# Mutational analysis of a nanobody designed against a HigA antitoxin

A helix-borne tyrosine, lying where glutamates meet a patch of leucines and phenylalanines, distinguished the binding site on this HigA family addiction module antitoxin from Hyphomicrobiales. Nothing was measured in the laboratory: all structures and effects on binding were computed.

Target sequence: MALMISPPLHPGEYLREELLVPLDLPPERLAEALHVPAAAVHRLLDEESVVTAELALRLSAFFGTSAEFWLNLQQAFDLAVAAERLSSDLATIERFARA

Starting nanobody (VHH), numbered sequentially along the chain: QVQLVEYGGGSVQAGGYLRLSCVASGSTSRIYEMGWYRQAPGKERELVASIFPRDLTDYADSVKGRFTISRDNAKNTVYLQMNSLKPEDTAVYYCAARDLAGLGGLYWGQGTQVTVSS

Modelled complex:
Amino acid sequence: MALMISPPLHPGEYLREELLVPLDLPPERLAEALHVPAAAVHRLLDEESVVTAELALRLSAFFGTSAEFWLNLQQAFDLAVAAERLSSDLATIERFARA
Amino acid sequence: QVQLVEYGGGSVQAGGYLRLSCVASGSTSRIYEMGWYRQAPGKERELVASIFPRDLTDYADSVKGRFTISRDNAKNTVYLQMNSLKPEDTAVYYCAARDLAGLGGLYWGQGTQVTVSS
Repeated sequence: MALMISPPLHPGEYLREELLVPLDLPPERLAEALHVPAAAVHRLLDEESVVTAELALRLSAFFGTSAEFWLNLQQAFDLAVAAERLSSDLATIERFARA
Repeated sequence: QVQLVEYGGGSVQAGGYLRLSCVASGSTSRIYEMGWYRQAPGKERELVASIFPRDLTDYADSVKGRFTISRDNAKNTVYLQMNSLKPEDTAVYYCAARDLAGLGGLYWGQGTQVTVSS
């Protein structure tokens, strides 16, 4: 059986493609609005950094989401990447059981 | 320039369910977010659920696991399935939308009453 799965969605991809591009919002303007260095925004948009709790709060204040919205995106991405990398090792972990 | 009309409110016993719908009309091509807010007597209007591009959703903690937001983009309609209703869910429920064009805040419907009796 073949399972067709989309690549996991990085929060930076979502921010870039579903918010900044449609809004025509330059990354530098976002950095100003979030009160963070432009480099921090660029790293996230390049998918080279994670959404921290601090950044999630800043993004939520600006875009009107909850902070959890951004953290859940990050968590889902991290779990998807790690699950693929670790799948064979995880298969060898025995479920806890008390005799 | 966006009009929102809510449907589906009413009275129900605790433990019951309701499904709300909200139809958007007018200049809807730039709507980016739709959602539901509610306001109980004497309280501030609060977010219940929102839906964003790629069907990403956001829920208030008080409704997680009980309410589900969904949408039909072809009909510019958003739905709220409300299960396991409690008396504290009693409120006027408002549909809301945000567009990209002006960053002009939320458009609001007139609201629909939901009453959950014990």

The binder's CDR2 supplied most of the starting interface. F52 and L56 covered a largely hydrophobic surface around target F69, P53 and R54 met target Y14 and its acidic neighbours, and D58 engaged target S66. Y32 in CDR1 and L100 in CDR3 rested on target L19 and L23, respectively. Each variant was compared with the working design, the best one up to that point.

## 1. Y32H/F52M/L56T

Y32H/F52M/L56T was predicted to bind more weakly than the starting design. Y32 had contacted target L19, F52 target T65 and F69, and L56 target Y14, F69 and L73. The variant could not be placed reliably. Reduced hydrophobic coverage was a plausible cause, although no single mutation could be blamed.

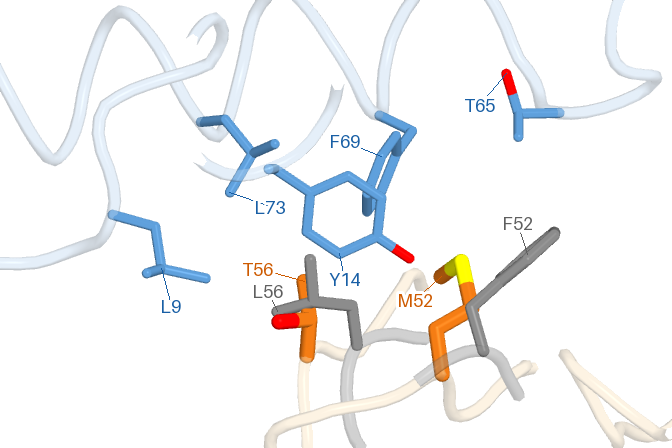
L56T and F52M near target Y14, T65, F69 and L73, with old side chains gray, new ones orange and target residues blue. Throughout, dashed lines are the polar contacts of just the one model drawn; the text counts only contacts that most of the models share.

## 2. R30D/L56M/D58S

R30D/L56M/D58S greatly underperformed in silico and gave no dependable binding geometry. R30 in CDR1 had lacked a stable contact, whereas D58 had hydrogen-bonded to the backbone and side chain of target S66. A shorter, neutral serine may have failed to keep those bonds, and flexible methionine may have fitted less well than L56.

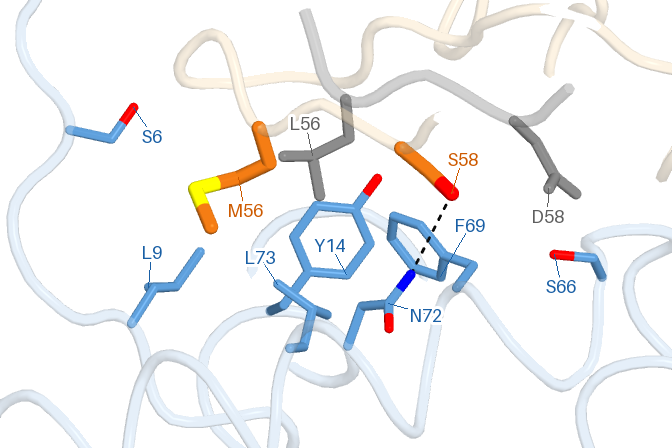
L56M and D58S beside target Y14, S66, F69 and L73.

## 3. F52L/R54P/R98L

F52L/R54P/R98L was far inferior by the score, and its placement was uncertain. R54 had lain against target L9 and formed salt bridges with E13 and E18, while R98 in CDR3 had only grazed target F63 and G64. Proline removed a charge and restricted the backbone, and F52L removed an aromatic ring; either could have contributed.

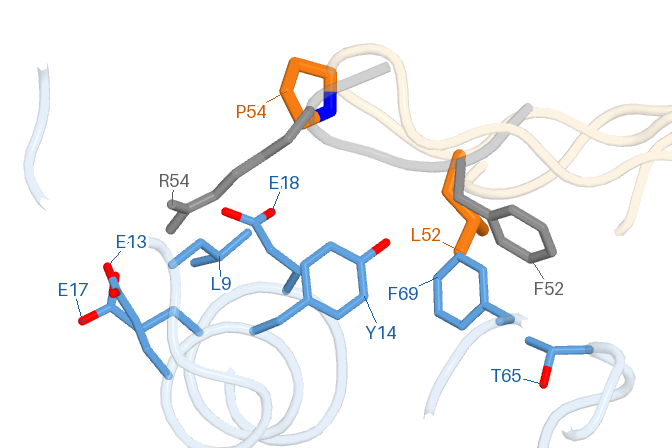
R54P and F52L overlaid on the earlier pose, with target E13, E18, T65 and F69.

## 4. R54E/L56M/T57V

With R54E/L56M/T57V, the modelled interface deteriorated sharply, leaving no trustworthy new contacts. Glutamate at position 54 would face target E13 and E18, probably turning attraction into repulsion. That effect was not separated from the change at L56 or at T57, a CDR2 residue that had skimmed target F69.

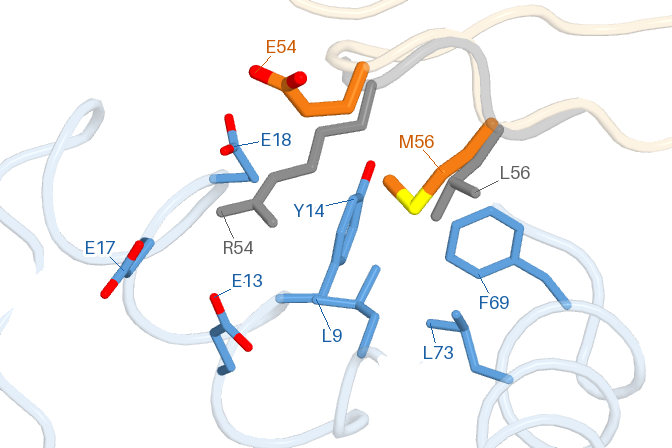
R54E and L56M superimposed on the earlier pose, near target E13, Y14, E18 and F69.

## 5. Y32K/P53R/R54H

Y32K/P53R/R54H was much less likely to bind, by the model. P53 had rested on target E18, with its backbone hydrogen-bonded to target Y14. No clear pose emerged, but the mutations may have loosened this turn, weakened the salt bridges and put a charge beside hydrophobic target L19.

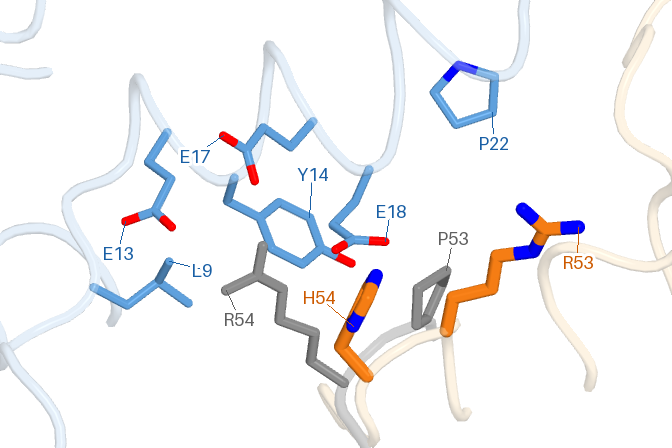
R54H and P53R laid onto the earlier pose, facing target E13, Y14 and E18.

## 6. R30I

The single mutation R30I underperformed in silico, so the starting sequence remained the working design. The arginine had held no steady contact and the variant could not be positioned with confidence, so the contacts did not explain the loss.

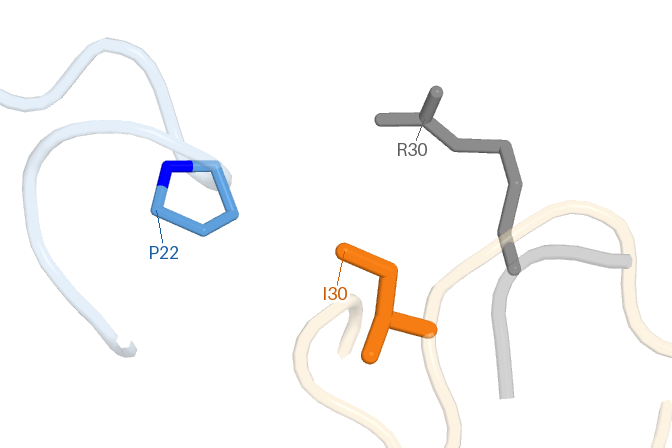
R30I shown with target P22.

## 7. R30K/A101E/L106I

R30K/A101E/L106I was predicted to bind more tightly and became the working design. K30 lightly brushed target P22, L23 and D24, while CDR3 positions 101 and 106 made no persistent contact before or after. Lysine might have benefited from the acidic D24, but such marginal contact explained little, and no mutation could be credited individually.

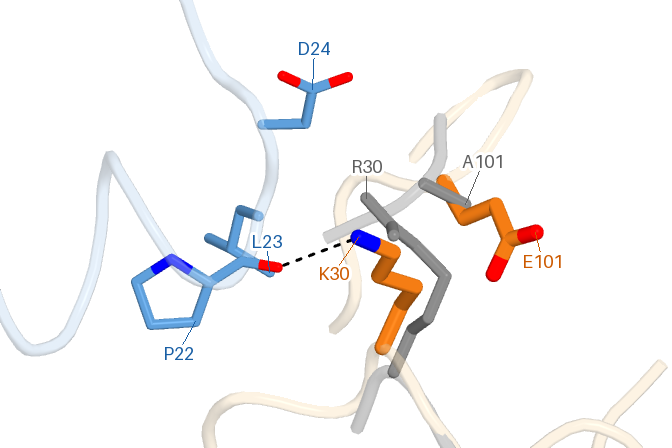
R30K and A101E with target P22, L23 and D24, the old binder laid onto the new pose.

## 8. Y32V/L56Y/D58S

Y32V/L56Y/D58S was markedly inferior by the score to the new working design. There, Y32 had contacted target L19, L23 and F63 and hydrogen-bonded to the F63 backbone, while D58 had bonded to target S66 and leaned on F69. The variant had no reliable pose. Valine and serine may have been too short for these contacts, and tyrosine too bulky at position 56.

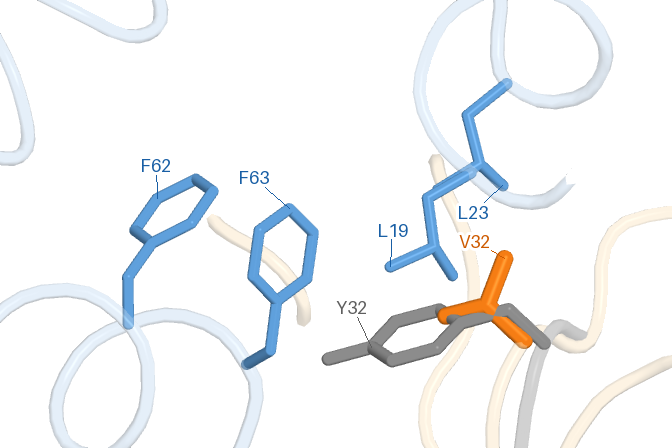
Y32V overlaid on the earlier pose, among target L19, L23, F62 and F63.

## 9. Y32K/P53F/R98L

Much weaker binding was predicted for Y32K/P53F/R98L. In the working design, P53 had sat against target E18 and L19, and R98 against target G64. The new contacts were unresolved, but lysine was probably a poor match for the hydrophobic surroundings of Y32, and phenylalanine may have disrupted the CDR2 turn.

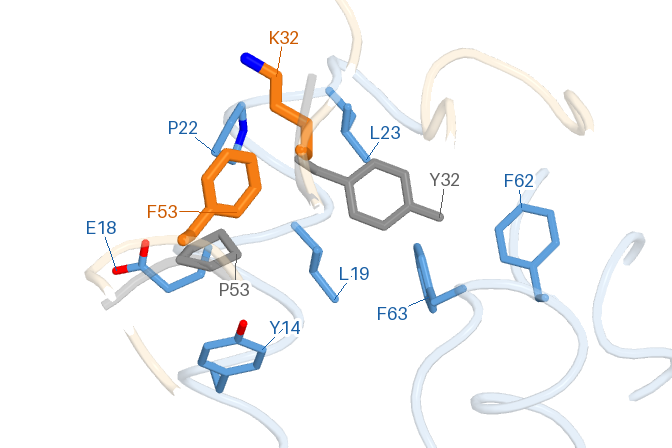
P53F and Y32K near target Y14, E18, L19, L23 and F63.

## 10. Y32F

Y32F left predicted binding about the same and was not carried forward. Phenylalanine kept the contact with target L19 but lost those with L23 and F63, including the hydrogen bond. Elsewhere, binder L103 gained contact with target L23, while binder D58 lost its bond to the target S66 backbone and its packing against S66 and F69. The hydroxyl of Y32 therefore appeared dispensable.

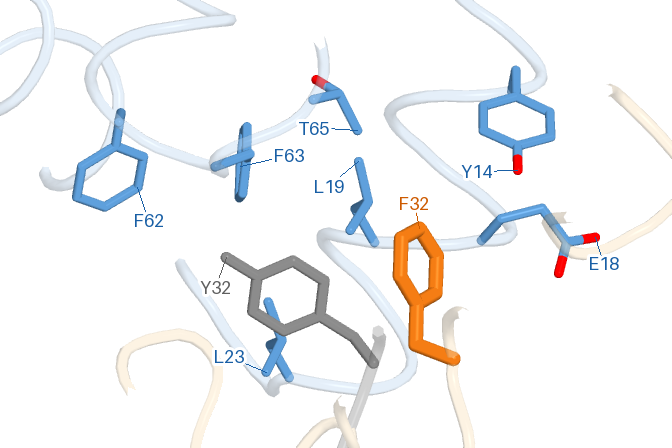
Y32F beside target L19, L23 and F63.

## 11. Y32F/P53I/D58N

The modelled interface deteriorated severely with Y32F/P53I/D58N, and no credible pose remained. Because Y32F alone had been neutral, the other mutations were the likelier causes. Isoleucine removed proline's backbone constraint beside target Y14, and asparagine removed the charge from the side chain facing target S66.

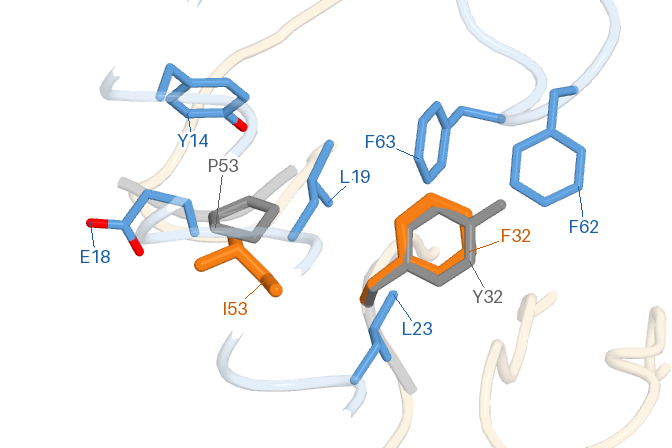
Y32F and P53I superimposed on the earlier pose, with target Y14, E18, L19 and F63.

## 12. P53F

P53F alone made the nanobody far less likely to bind, by the model. The compact proline had fitted against target E18 and L19 while its backbone bonded to Y14. The variant's geometry was uncertain, but a large aromatic group probably could neither fit that space nor hold the loop in the same shape.

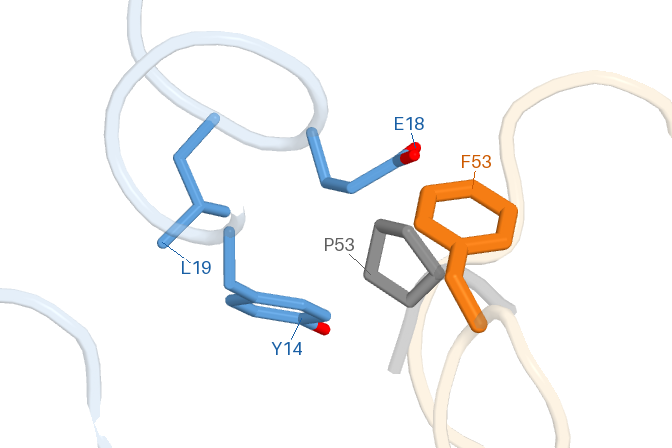
P53F next to target Y14, E18 and L19.

## 13. D58F

D58F underperformed by a wide margin in silico and yielded no convincing pose. A phenylalanine side chain cannot reproduce the hydrogen bonds of aspartate to target S66. Despite the nearby target F69, this position appeared to need a small polar acceptor more than added hydrophobic surface.

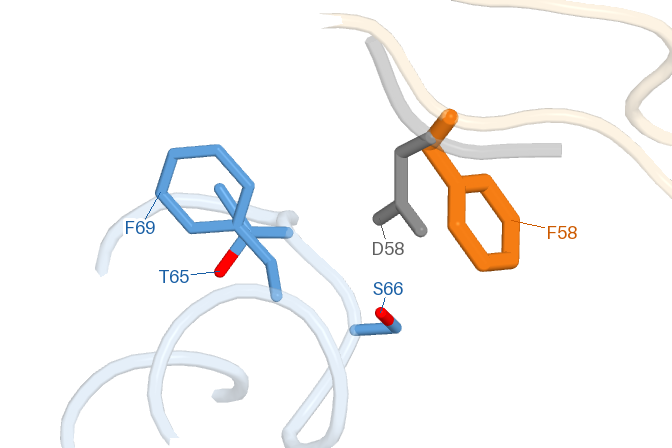
D58F alongside target T65, S66 and F69.

## 14. K30I

K30I was predicted to bind much more weakly. Lysine had grazed target P22, L23 and D24, whereas isoleucine kept only a faint contact with P22. So small a change did not account well for so large a loss. Together with R30I, however, it suggested that this peripheral position favored a flexible, positive side chain over a branched hydrophobic one.

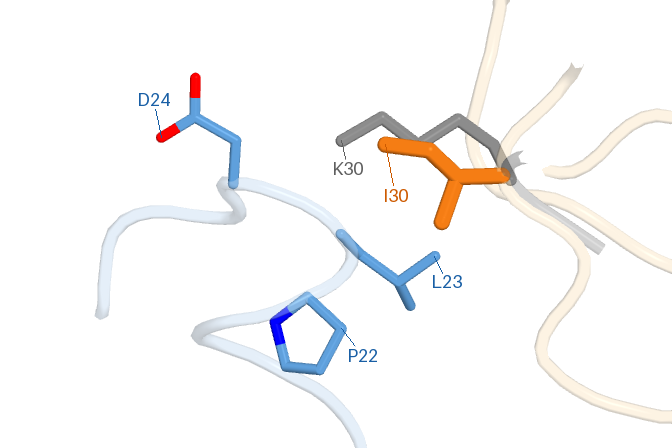
K30I near target P22, L23 and D24.

## 15. Y32K/R54M/T57E

By the score, Y32K/R54M/T57E was far inferior, and its contacts could not be assigned. R54 had packed against target E18 in the working design, though without the starting salt bridges. Removing its charge while adding glutamate near target F69 may have been unfavorable, as may replacing the Y32 ring with lysine.

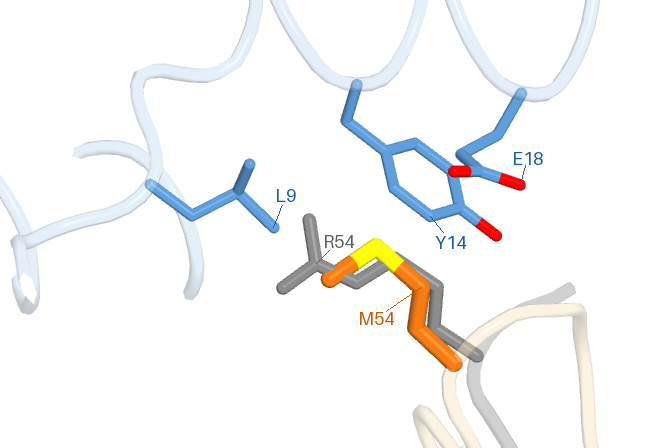
R54M with target L9, Y14 and E18.

## 16. F52W

F52W greatly outperformed the working design in silico and was retained. Tryptophan preserved the contacts with target T65 and F69 and also reached L19, while binder P53 gained packing against target Y14. The larger ring probably filled the hydrophobic patch more completely. Binder Y32 lost its packing and hydrogen bond with target F63, consistent with the indication from Y32F that these were expendable.

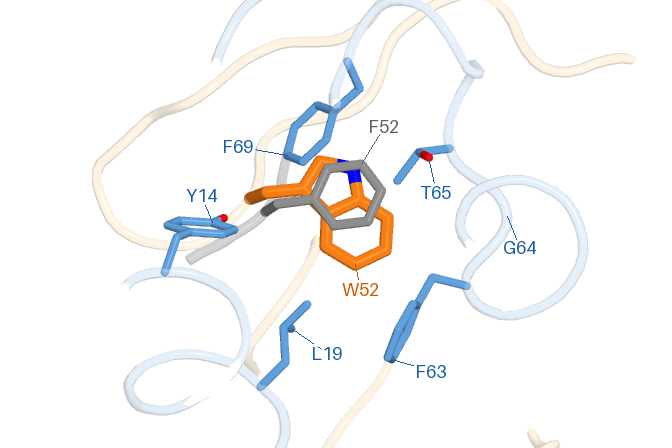
F52W among target Y14, L19, F63, T65 and F69.

## The final design and what the predictions favored

The best design overall carried R30K/F52W/A101E/L106I. It was far superior to the starting nanobody by the score, and its interface was predicted with moderate confidence.

Final sequence: QVQLVEYGGGSVQAGGYLRLSCVASGSTSKIYEMGWYRQAPGKERELVASIWPRDLTDYADSVKGRFTISRDNAKNTVYLQMNSLKPEDTAVYYCAARDLEGLGGIYWGQGTQVTVSS

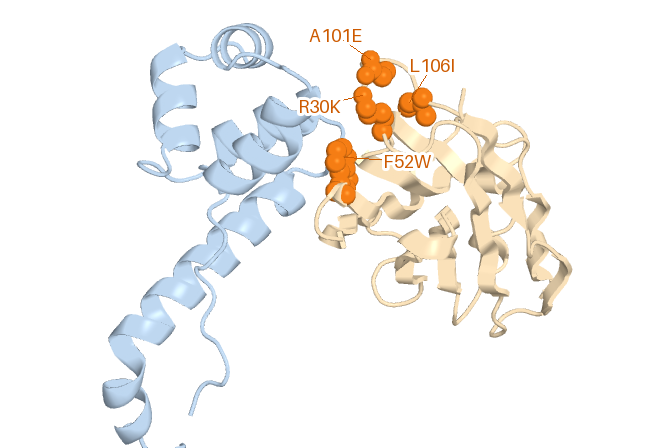
The whole final complex, with the target pale blue, the binder pale orange and side chains that differ from the start as orange spheres.

The predictions favored an interface carried by CDR2, with a hydrophobic centre and polar edges. At the centre, the large aromatic W52 spanned target L19, T65 and F69, the compact P53 bonded through its backbone to target Y14, and the aliphatic L56 covered target Y14, F69 and L73. At the edges, the positive R54 formed salt bridges with target E13 and E18 in the final model, and the small, acidic D58 hydrogen-bonded to target S66. Single mutations supported the preferences at positions 52, 53 and 58; those at 54 and 56 were inferred from contacts and combined mutations.

Outside CDR2, the model accepted tyrosine or phenylalanine at position 32 against target L19, and preferred lysine or arginine to isoleucine at position 30. Binder L100 covered target P22 and L23 but was never varied.

The predictions argued most directly against phenylalanine at positions 53 or 58 and isoleucine at position 30. Less directly, they disfavored removing the positive charge at position 54, replacing L56, or giving up the aromatic side chains at positions 32 and 52.